Designing a minibinder against a MoaD/ThiS family protein

The starting design is a helical minibinder of 81 residues that rests its first and third helices against a MoaD/ThiS family protein from a Candidatus Bathyarchaeota archaeon. All structures and binding effects here are inferred by computation, not observed.

Target sequence: MEIKVRYFTTLRELAQCVEEEFKLEDDICLEDLIEIIVSKYGDEARRYLYTDENQRIIDPSVRFLINGKDSKVIQGLKTKLKDGDTIAIIPPIGGG

Starting design: SEMEPIYEGIDKVFDDQEKVHRMKKNGHSKKEIRKLLKEIIKLNEEVQKLLEEHSGDVLTDLKQLLQIMEKILKELLKEMD

Modelled complex:
């Protein structure tokens, strides 16, 4: 299946693109896609998307929209992806 | 696509918010920071207006996001008094 990922701010700079296509196997979920992205862009993407030093918990302040709908109101990180889905990774709101 | 102008607006709002934080760190004047914050608030309102032209569940989730951003920007503006 083909998935598009839309990047904003820091992730856009790390990926050096606004939008990227991924060709993926069927039956993968949002969590799998996030790990693929982190594996591609390295430790800076990991620090951005995860909350702890062991990097086991995806930051709940980062929003993942699937076709514009917040994944948390679907099945969260376990939401299965479909061919043609667009995933927008929305940065945390607010600053330090 | 029809969502593209909305996503472009969101991207600009977040970029400019990060610029505000850099300006505060670098000691820019409160007057300069207030001016940028007012511009970001106006842009955020324009993106909310674009969202109102769309229907369905997408509108609700993104609308909440932009309302939270609006609240935070207005609080930052108050801090610059």
């Amino acid at each position: 299946m083909e998935i598009k990922v839309r990047y904003f701010t820091t992730l856009r700079e790390l990926a050096q693109c606004v939008e990227e296509e991924f060709k993926l196997e069927d039956d993968i979920c949002l969590e799998d896609l996030i790990e693929i992205i982190v594996s591609k862009y390295g430790d800076e993407a990991r620090r951005y998307l995860y909350t702890d030093e062991n990097q086991r918990i995806i930051d709940p302040s980062v929003r993942f929209l699937i076709n514009g709908k917040d994944s948390k109101v679907i099945q969260g990180l376990k939401t299965k992806l479909k061919d043609g889905d667009t995933i927008a990774i929305i940065p945390p709101i607010g600053g330090g | 696509s029809e969502m593209e102008p909305i996503y472009e607006g969101i991207d600009k709002v977040f970029d400019d918010q990060e610029k505000v934080h850099r300006m505060k760190k670098n000691g820019h004047s409160k007057k300069e920071i207030r001016k940028l914050l007012k511009e970001i608030i106006k842009l955020n309102e324009e993106v909310q207006k674009l969202l109102e032209e769309h229907s369905g569940d997408v509108l609700t989730d993104l609308k909440q996001l932009l309302q939270i951003m609006e609240k935070i920007l207005k609080e930052l503006l108050k801090e610059m008094d």

Binder helix 1 runs past the target's Arg6, Phe8, Thr9 and Arg12. Helix 3 covers the target's Arg63, Leu65, Gly68 and Asp70, and both helices meet Ile90 and Ile93 near the target's glycine tail. Each design below is made from and compared with the working design, the best so far. Replacements are always in the binder.

1. If we swap in Asp15→Glu, Gln17→Met and His21→Met, does the binder hold on any differently? In helix 1, Asp15 forms a salt bridge with target Arg12, Gln17 grazes target Gly94 and Gly95, and His21 has no lasting contact. Result: Yes, it is predicted to lose hold. No reliable bound arrangement emerges, so contacts cannot show which replacement is responsible. The starting design stays.

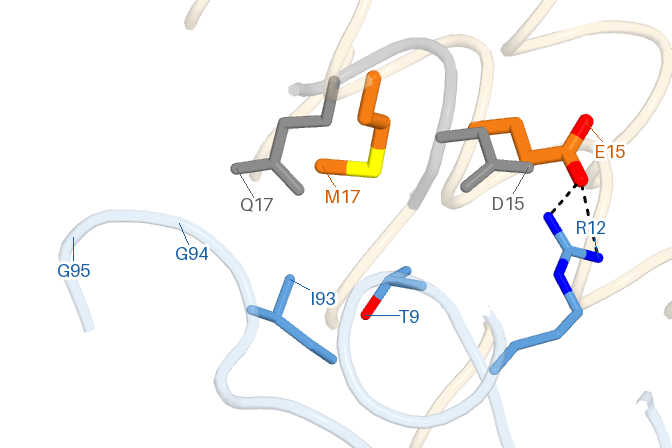
Asp15→Glu and Gln17→Met near target Thr9, Arg12, Gly94 and Gly95, with old side chains gray, new ones orange and target residues blue. Here and below, any dashes link polar atoms that lie close in one sampled model; a bond that most other predictions lack is treated as absent in the text.

2. Is complex formation favoured or disfavoured by Glu18→Tyr with Met69→Arg? Glu18 in helix 1 lies against target Thr9, and Met69 in helix 3 against target Ile93. Result: Disfavoured, by prediction, and both are dropped. The binder cannot be placed with confidence. A charge beside nonpolar Ile93 may be costly, but the tyrosine could also be responsible.

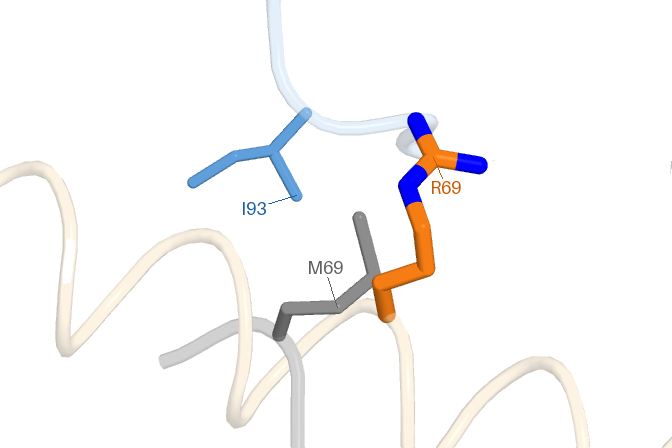
Met69→Arg beside target Ile93.

3. Would Ile10→Val with Asp57→Tyr tighten or loosen the grip? Ile10 in helix 1 touches target Phe8, while Asp57 in helix 3 has no regular partner on the target. Result: Loosen it, the prediction says, so neither is kept. The docking is uncertain. The shorter valine might cover the phenyl ring less well, though its effect cannot be separated from the tyrosine's.

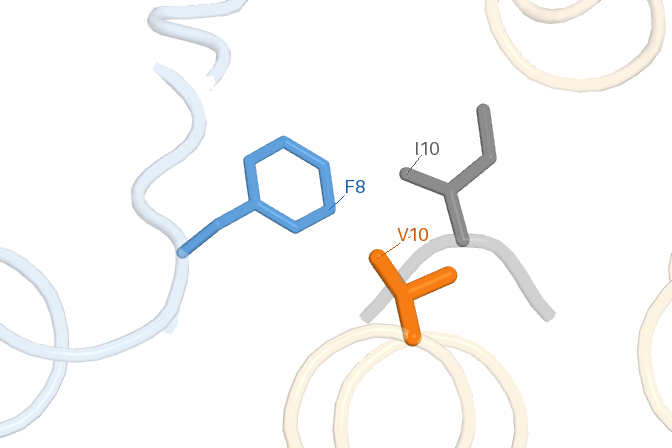
Ile10→Val beside target Phe8.

4. With Phe14→Leu, does the binder hold on any differently? This helix 1 ring sits among the target's Thr9, Ile90, Pro91 and Ile93. Result: Not really; predicted binding is much as before, and Phe14 stays. Leucine retains only Pro91, and binder Ile68 loses touch with target Ile93. The contacts do not explain why these losses cost so little.

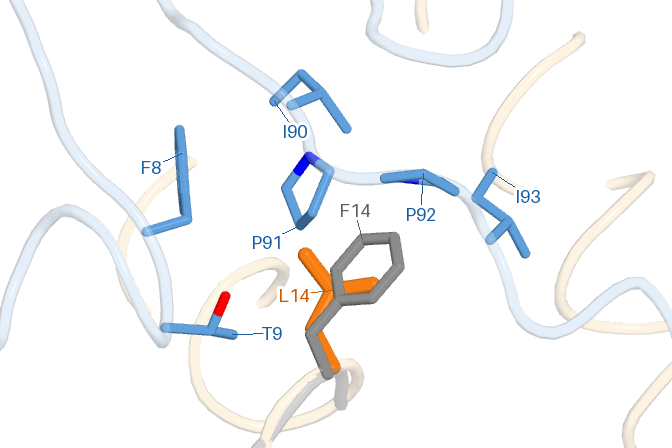
Phe14→Leu among target Thr9, Ile90, Pro91 and Ile93.

5. Do Tyr7→His and Asp11→Glu favour or disfavour the complex? In helix 1, Tyr7 lies across target Arg6, Phe8 and Ala88. Asp11 touches target Phe8, hydrogen-bonds to the Thr9 backbone and pairs with Arg12. Result: They are predicted to disfavour it and are set aside. No dependable arrangement is found. The smaller, more polar ring may cover less surface, or the longer acid may misalign its polar contacts.

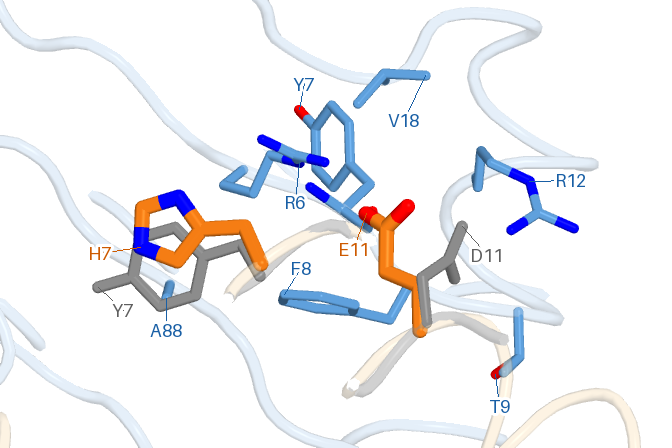
Tyr7→His and Asp11→Glu, overlaid on the earlier design's pose, with target Arg6, Phe8, Thr9, Arg12 and Ala88.

6. Would Tyr7→Arg alone tighten or loosen the grip? It removes the ring resting on target Arg6, Phe8 and Ala88. Result: It is expected to loosen it, so Tyr7 stays. The binder's placement is unresolved. Arginine probably suits this partly nonpolar patch less well than a broad aromatic ring, and it may repel target Arg6.

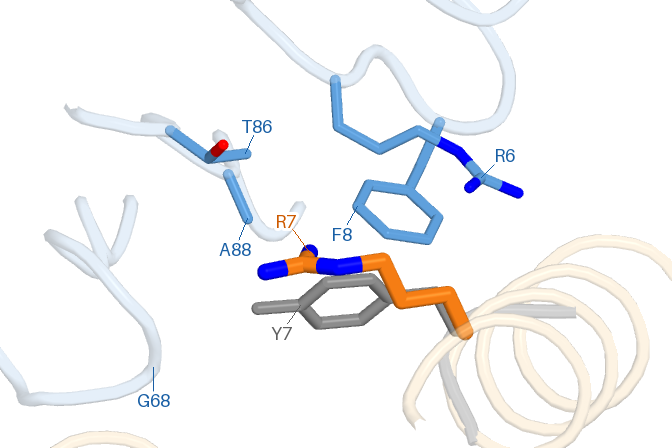
Tyr7→Arg, overlaid on the earlier design's pose, with target Arg6, Phe8 and Ala88.

7. If we swap in Asp61→Tyr, does the hold change? Asp61 in helix 3 sits against target Asp70. Result: Not really; the computed hold is similar, and Asp61 remains. Tyrosine reaches target Arg63 and Ile90 as well as Asp70, while binder Leu65 gives up Arg63. The gain and loss may cancel.

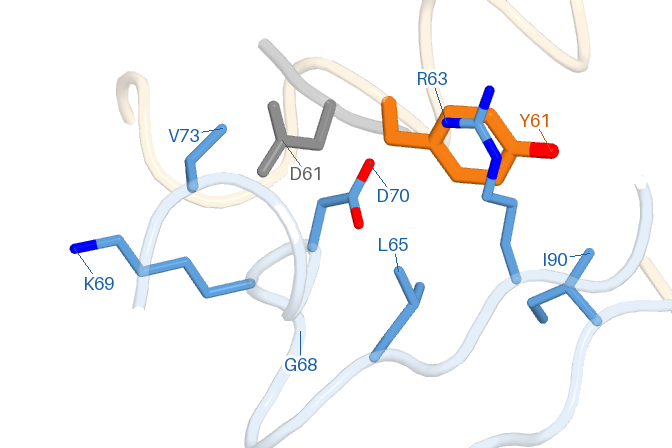
Asp61→Tyr with target Arg63, Asp70 and Ile90.

8. Is complex formation favoured or disfavoured by Val58→Lys? Val58 in helix 3 leans on Gly68 in a target loop. Result: Neither; predicted formation is about the same, and valine stays. Lysine finds no stable partner, and binder Ile68 parts from target Ile93. Binder Glu4 also moves clear of the like-charged target Glu19. The valine contact seems to contribute little.

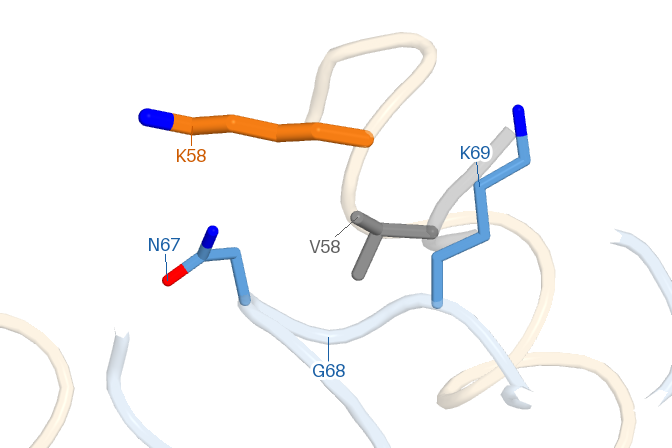
Val58→Lys beside target Asn67, Gly68 and Lys69.

9. Would Asp15→Arg tighten or loosen the grip? It reverses the charge of a helix 1 residue that forms a salt bridge with target Arg12. Result: Tighten it, by prediction, and this becomes the working design. Arg15 rests on target Thr9, which binder Phe14 releases. Binder Glu8 gains salt bridges to target Arg6 and Arg12, and binder Asp11 settles against Arg12. The benefit may come from this reshuffling of charge pairs.

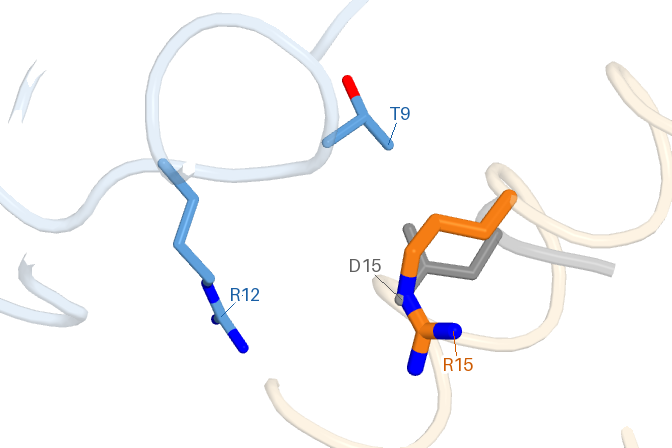
Asp15→Arg with target Thr9 and Arg12.

10. Does the binder hold on any differently with Met69→Leu? The helix 3 methionine touches target Ile93. Result: Not really; modelled binding is comparable, and Met69 stays. Leucine makes the same contact, suggesting that either nonpolar side chain can serve here.

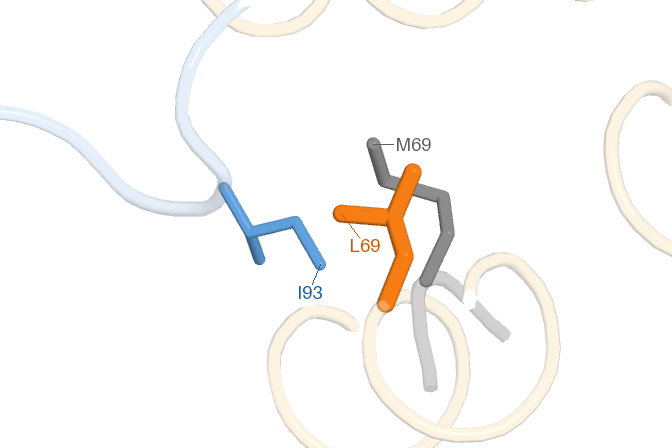
Met69→Leu beside target Ile93.

11. Does Ile68→Gln favour or disfavour the complex? Ile68 is another helix 3 neighbour of target Ile93. Result: It is predicted to favour it and is carried forward. Glutamine still touches Ile93 and adds a hydrogen bond to target Arg63. Binder Phe14 regains target Thr9, while binder Gln17 loses a hydrogen bond to the target's Gly94 backbone. An amide probably suits this border between nonpolar and charged surface.

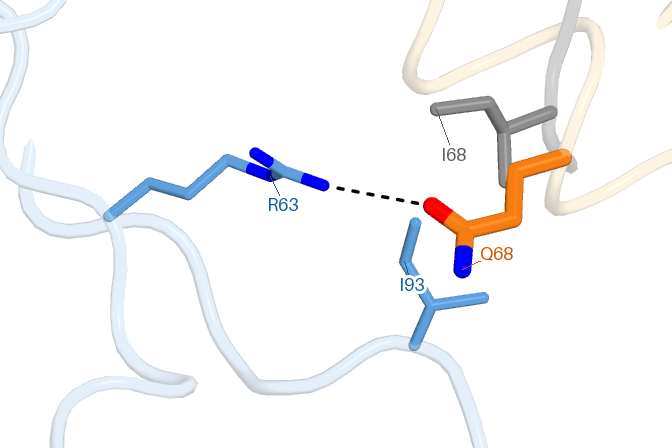
Ile68→Gln with target Arg63 and Ile93.

12. Would Leu65→Ser tighten or loosen the grip? The binder's Leu65, in helix 3, currently lies against target Arg63 and Ile93. Result: Neither, according to the prediction, so leucine remains. Serine hydrogen-bonds to Arg63 and still touches Ile93. Binder Tyr7 and Leu59 reach the target's own Leu65, binder Asp61 shifts from target Asp70 to Arg63, and binder Gln68 and Ile72 leave Ile93. These exchanges appear to balance.

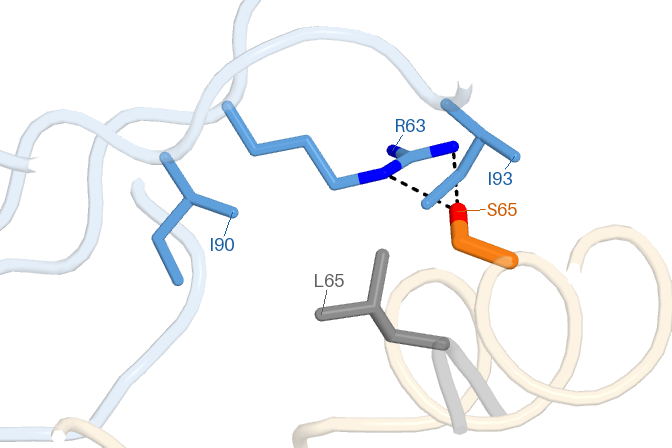
Leu65→Ser with target Arg63, Ile90 and Ile93.

13. If we swap in Arg15→Leu, does the hold change? Arg15 in helix 1 rests on target Thr9. Result: Not really; the predicted hold is much the same, and Arg15 stays. Leucine also touches Thr9, though binder Phe14 no longer does. The earlier gain here may therefore owe more to removing aspartate or covering Thr9 than to adding positive charge.

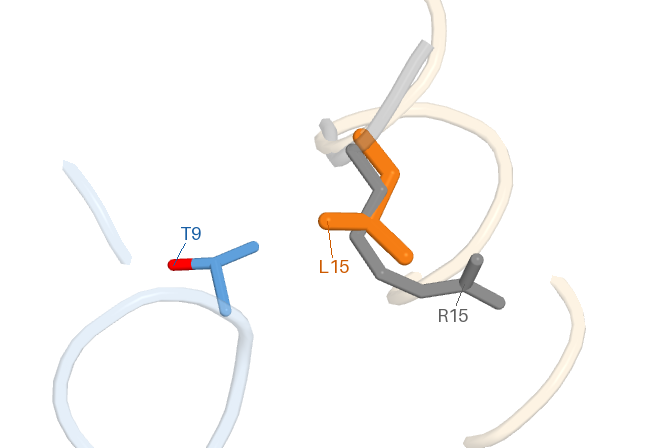
Arg15→Leu beside target Thr9.

14. Is complex formation favoured or disfavoured by Tyr7→Leu, Glu8→Ile and Leu65→Lys? In helix 1, Tyr7 covers target Arg6, Phe8 and Ala88, and Glu8 pairs with target Arg6 and Arg12. In helix 3, Leu65 meets target Arg63 and Ile93. Result: Strongly disfavoured in the prediction, and all are discarded. No trustworthy complex emerges. Losing the ring, removing the salt bridges and placing lysine near Arg63 could each contribute.

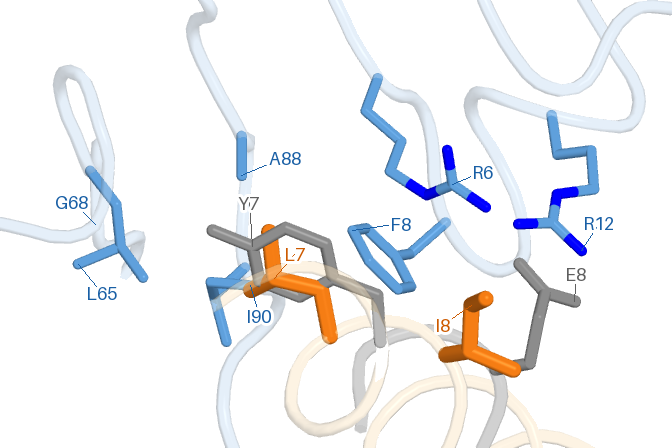
Tyr7→Leu and Glu8→Ile with target Arg6, Phe8, Arg12 and Ala88.

15. Would Gln17→Glu tighten or loosen the grip? In the working design, this helix 1 glutamine has no persistent target contact. Result: Neither is expected, and Gln17 stays. Glutamate touches target Gly94 and hydrogen-bonds to its backbone, while binder Phe14 loses target Thr9. A bond to a presumably flexible tail may bring little net benefit.

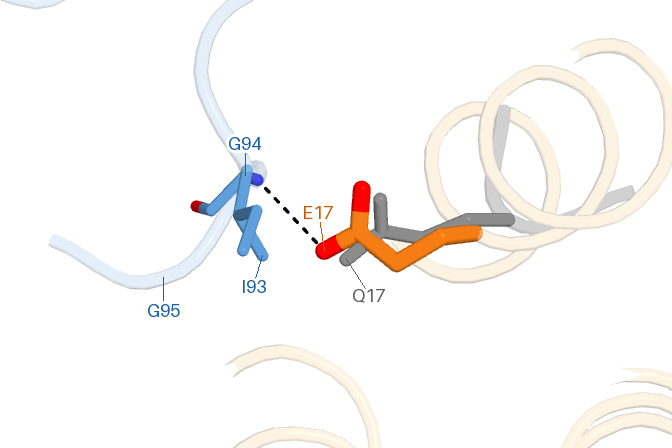
Gln17→Glu beside target Ile93, Gly94 and Gly95.

16. With Phe14→Leu, Val58→Gly and Asp61→Glu, does the binder hold on any differently? Phe14 in helix 1 touches target Thr9, Pro91 and Ile93. In helix 3, Val58 meets target Gly68 and Lys69, and Asp61 hydrogen-bonds to the backbone of target Asp70 despite their like charges. Result: Not really; computed binding is similar, and none is adopted. Leu14 keeps Thr9 and Pro91, Gly58 only brushes the loop, and Glu61 touches target Asp70 and Val73. These positions seem fairly tolerant, although opposing effects could be hidden.

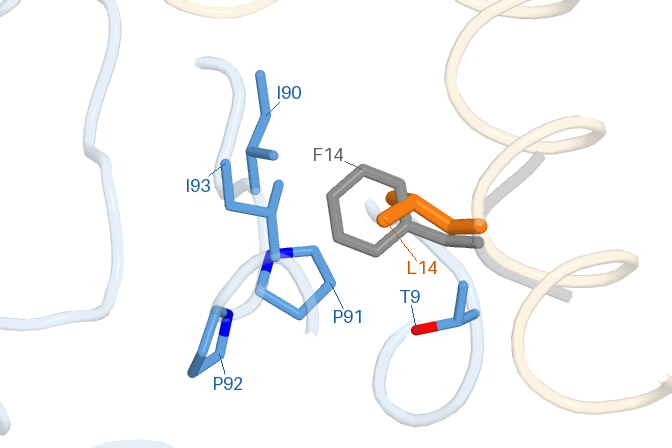
Phe14→Leu with target Thr9, Pro91 and Ile93.

17. Do Tyr7→Trp and Glu18→Gln favour or disfavour the complex? In helix 1, Tyr7 covers target Arg6, Phe8 and Ala88, while Glu18 only skims target Thr9 and Thr10. Result: They are predicted to favour it, and both join the working design. Trp7 keeps tyrosine's partners, and Gln18 settles on Thr9 as binder Phe14 leaves it. Binder Gln17 now touches target Gly94, and binder His21 hydrogen-bonds to that glycine's backbone. The broader ring, the neutral amide or both may help.

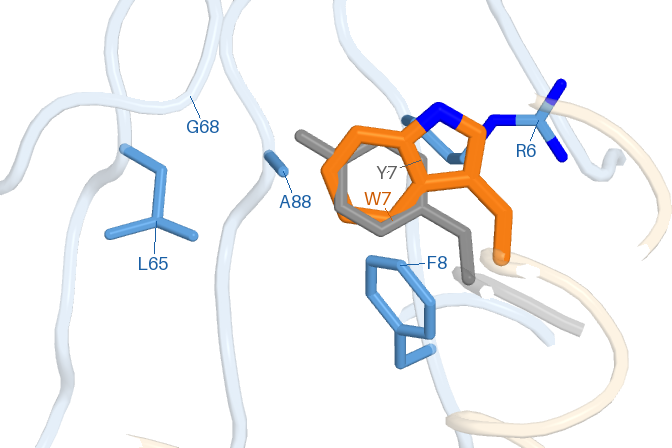
Tyr7→Trp with target Arg6, Phe8 and Ala88.

18. Would Glu8→Ala, Leu65→Ile and Ile72→Phe tighten or loosen the grip? Glu8 in helix 1 bridges target Arg6 and Arg12. In helix 3, Leu65 touches target Arg63, Ile90 and Ile93, and Ile72 touches target Ile93 and Gly94. Result: Tighten it, by prediction, and all are kept. Ala8 has no steady contact, Ile65 meets target Arg63, Leu65 and Ile90, and Phe72 lies on Ile93 and Gly94. Binder Arg15 gains a salt bridge to target Glu13. Along the target's tail, binder Gln17 hydrogen-bonds to Gly95 and binder Gln18 reaches Gly96, while binder His21 loses its bond to Gly94. Better packing may outweigh the lost Glu8 bridges, but no single replacement can be credited from this design.

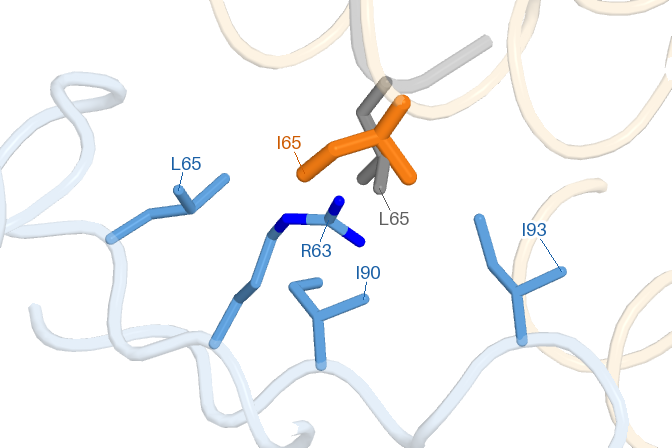
Binder Leu65→Ile with target Arg63, Leu65, Ile90 and Ile93.

19. If we swap in Phe72→Val, does the hold change? The helix 3 ring lies on target Ile93 and Gly94. Result: Yes, the binder is predicted to lose hold, so Phe72 stays. Valine reaches only Ile93, and binder Gln17 and Gln18 lose their contacts with target Gly95 and Gly96, respectively. A large side chain here probably helps steady the tail against helix 1.

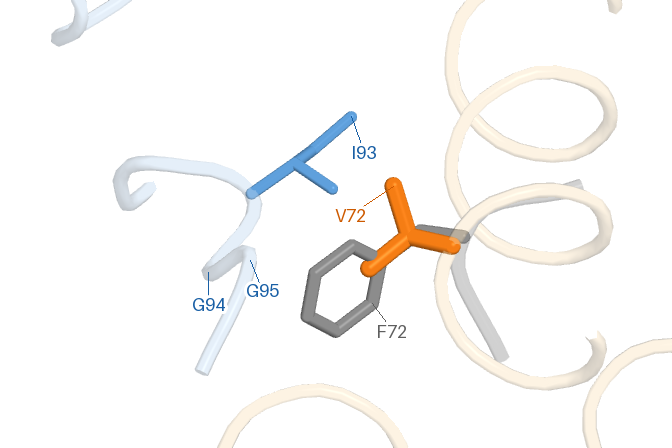
Phe72→Val with target Ile93, Gly94 and Gly95.

The best design overall is design 18, which is predicted to bind far better than the start and has a confidently modelled interface. It carries Tyr7→Trp, Glu8→Ala, Asp15→Arg, Glu18→Gln, Leu65→Ile, Ile68→Gln and Ile72→Phe.

Final design: SEMEPIWAGIDKVFRDQQKVHRMKKNGHSKKEIRKLLKEIIKLNEEVQKLLEEHSGDVLTDLKQILQQMEKFLKELLKEMD

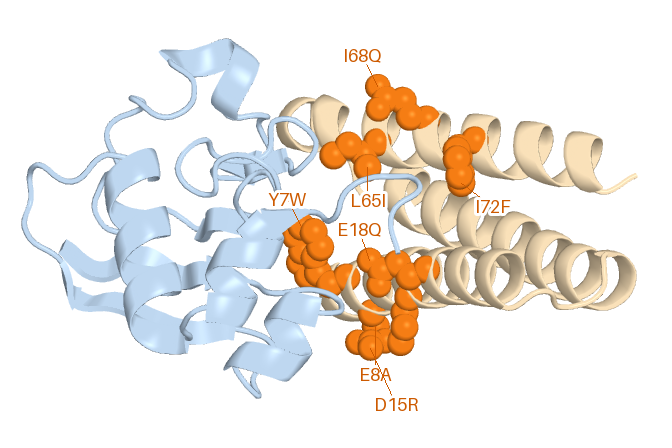
The whole final complex, with the target pale blue, the binder pale orange and side chains that differ from the start as orange spheres.

What does this target want from a binder? On helix 1, the predictions favour a broad aromatic ring at position 7, over target Arg6, Phe8 and Ala88. Beside it, binder Ile10 covers Phe8, and the acids Glu4 and Asp11 pair with target Arg6 and Arg12, though none of these is tested alone. Position 15 does better with arginine or leucine against target Thr9 than with aspartate.

On helix 3, the predictions favour glutamine at 68 to bond with target Arg63, a nonpolar side chain at 69 against target Ile93, and a bulky one such as phenylalanine at 72. Binder Phe14 adjoins this patch, while Gln17, Gln18 and His21 line the target's glycine tail. Binder position 65 carries isoleucine in the best design, with leucine and serine comparable to each other earlier on. Binder positions 14, 58 and 61 tolerate the replacements tried.

The clearest things to avoid are arginine at 7 and shrinking position 72 to valine. Histidine or leucine at 7 and positive charges at 65 or 69 are also suspect, although their predicted losses come only in combination with other replacements.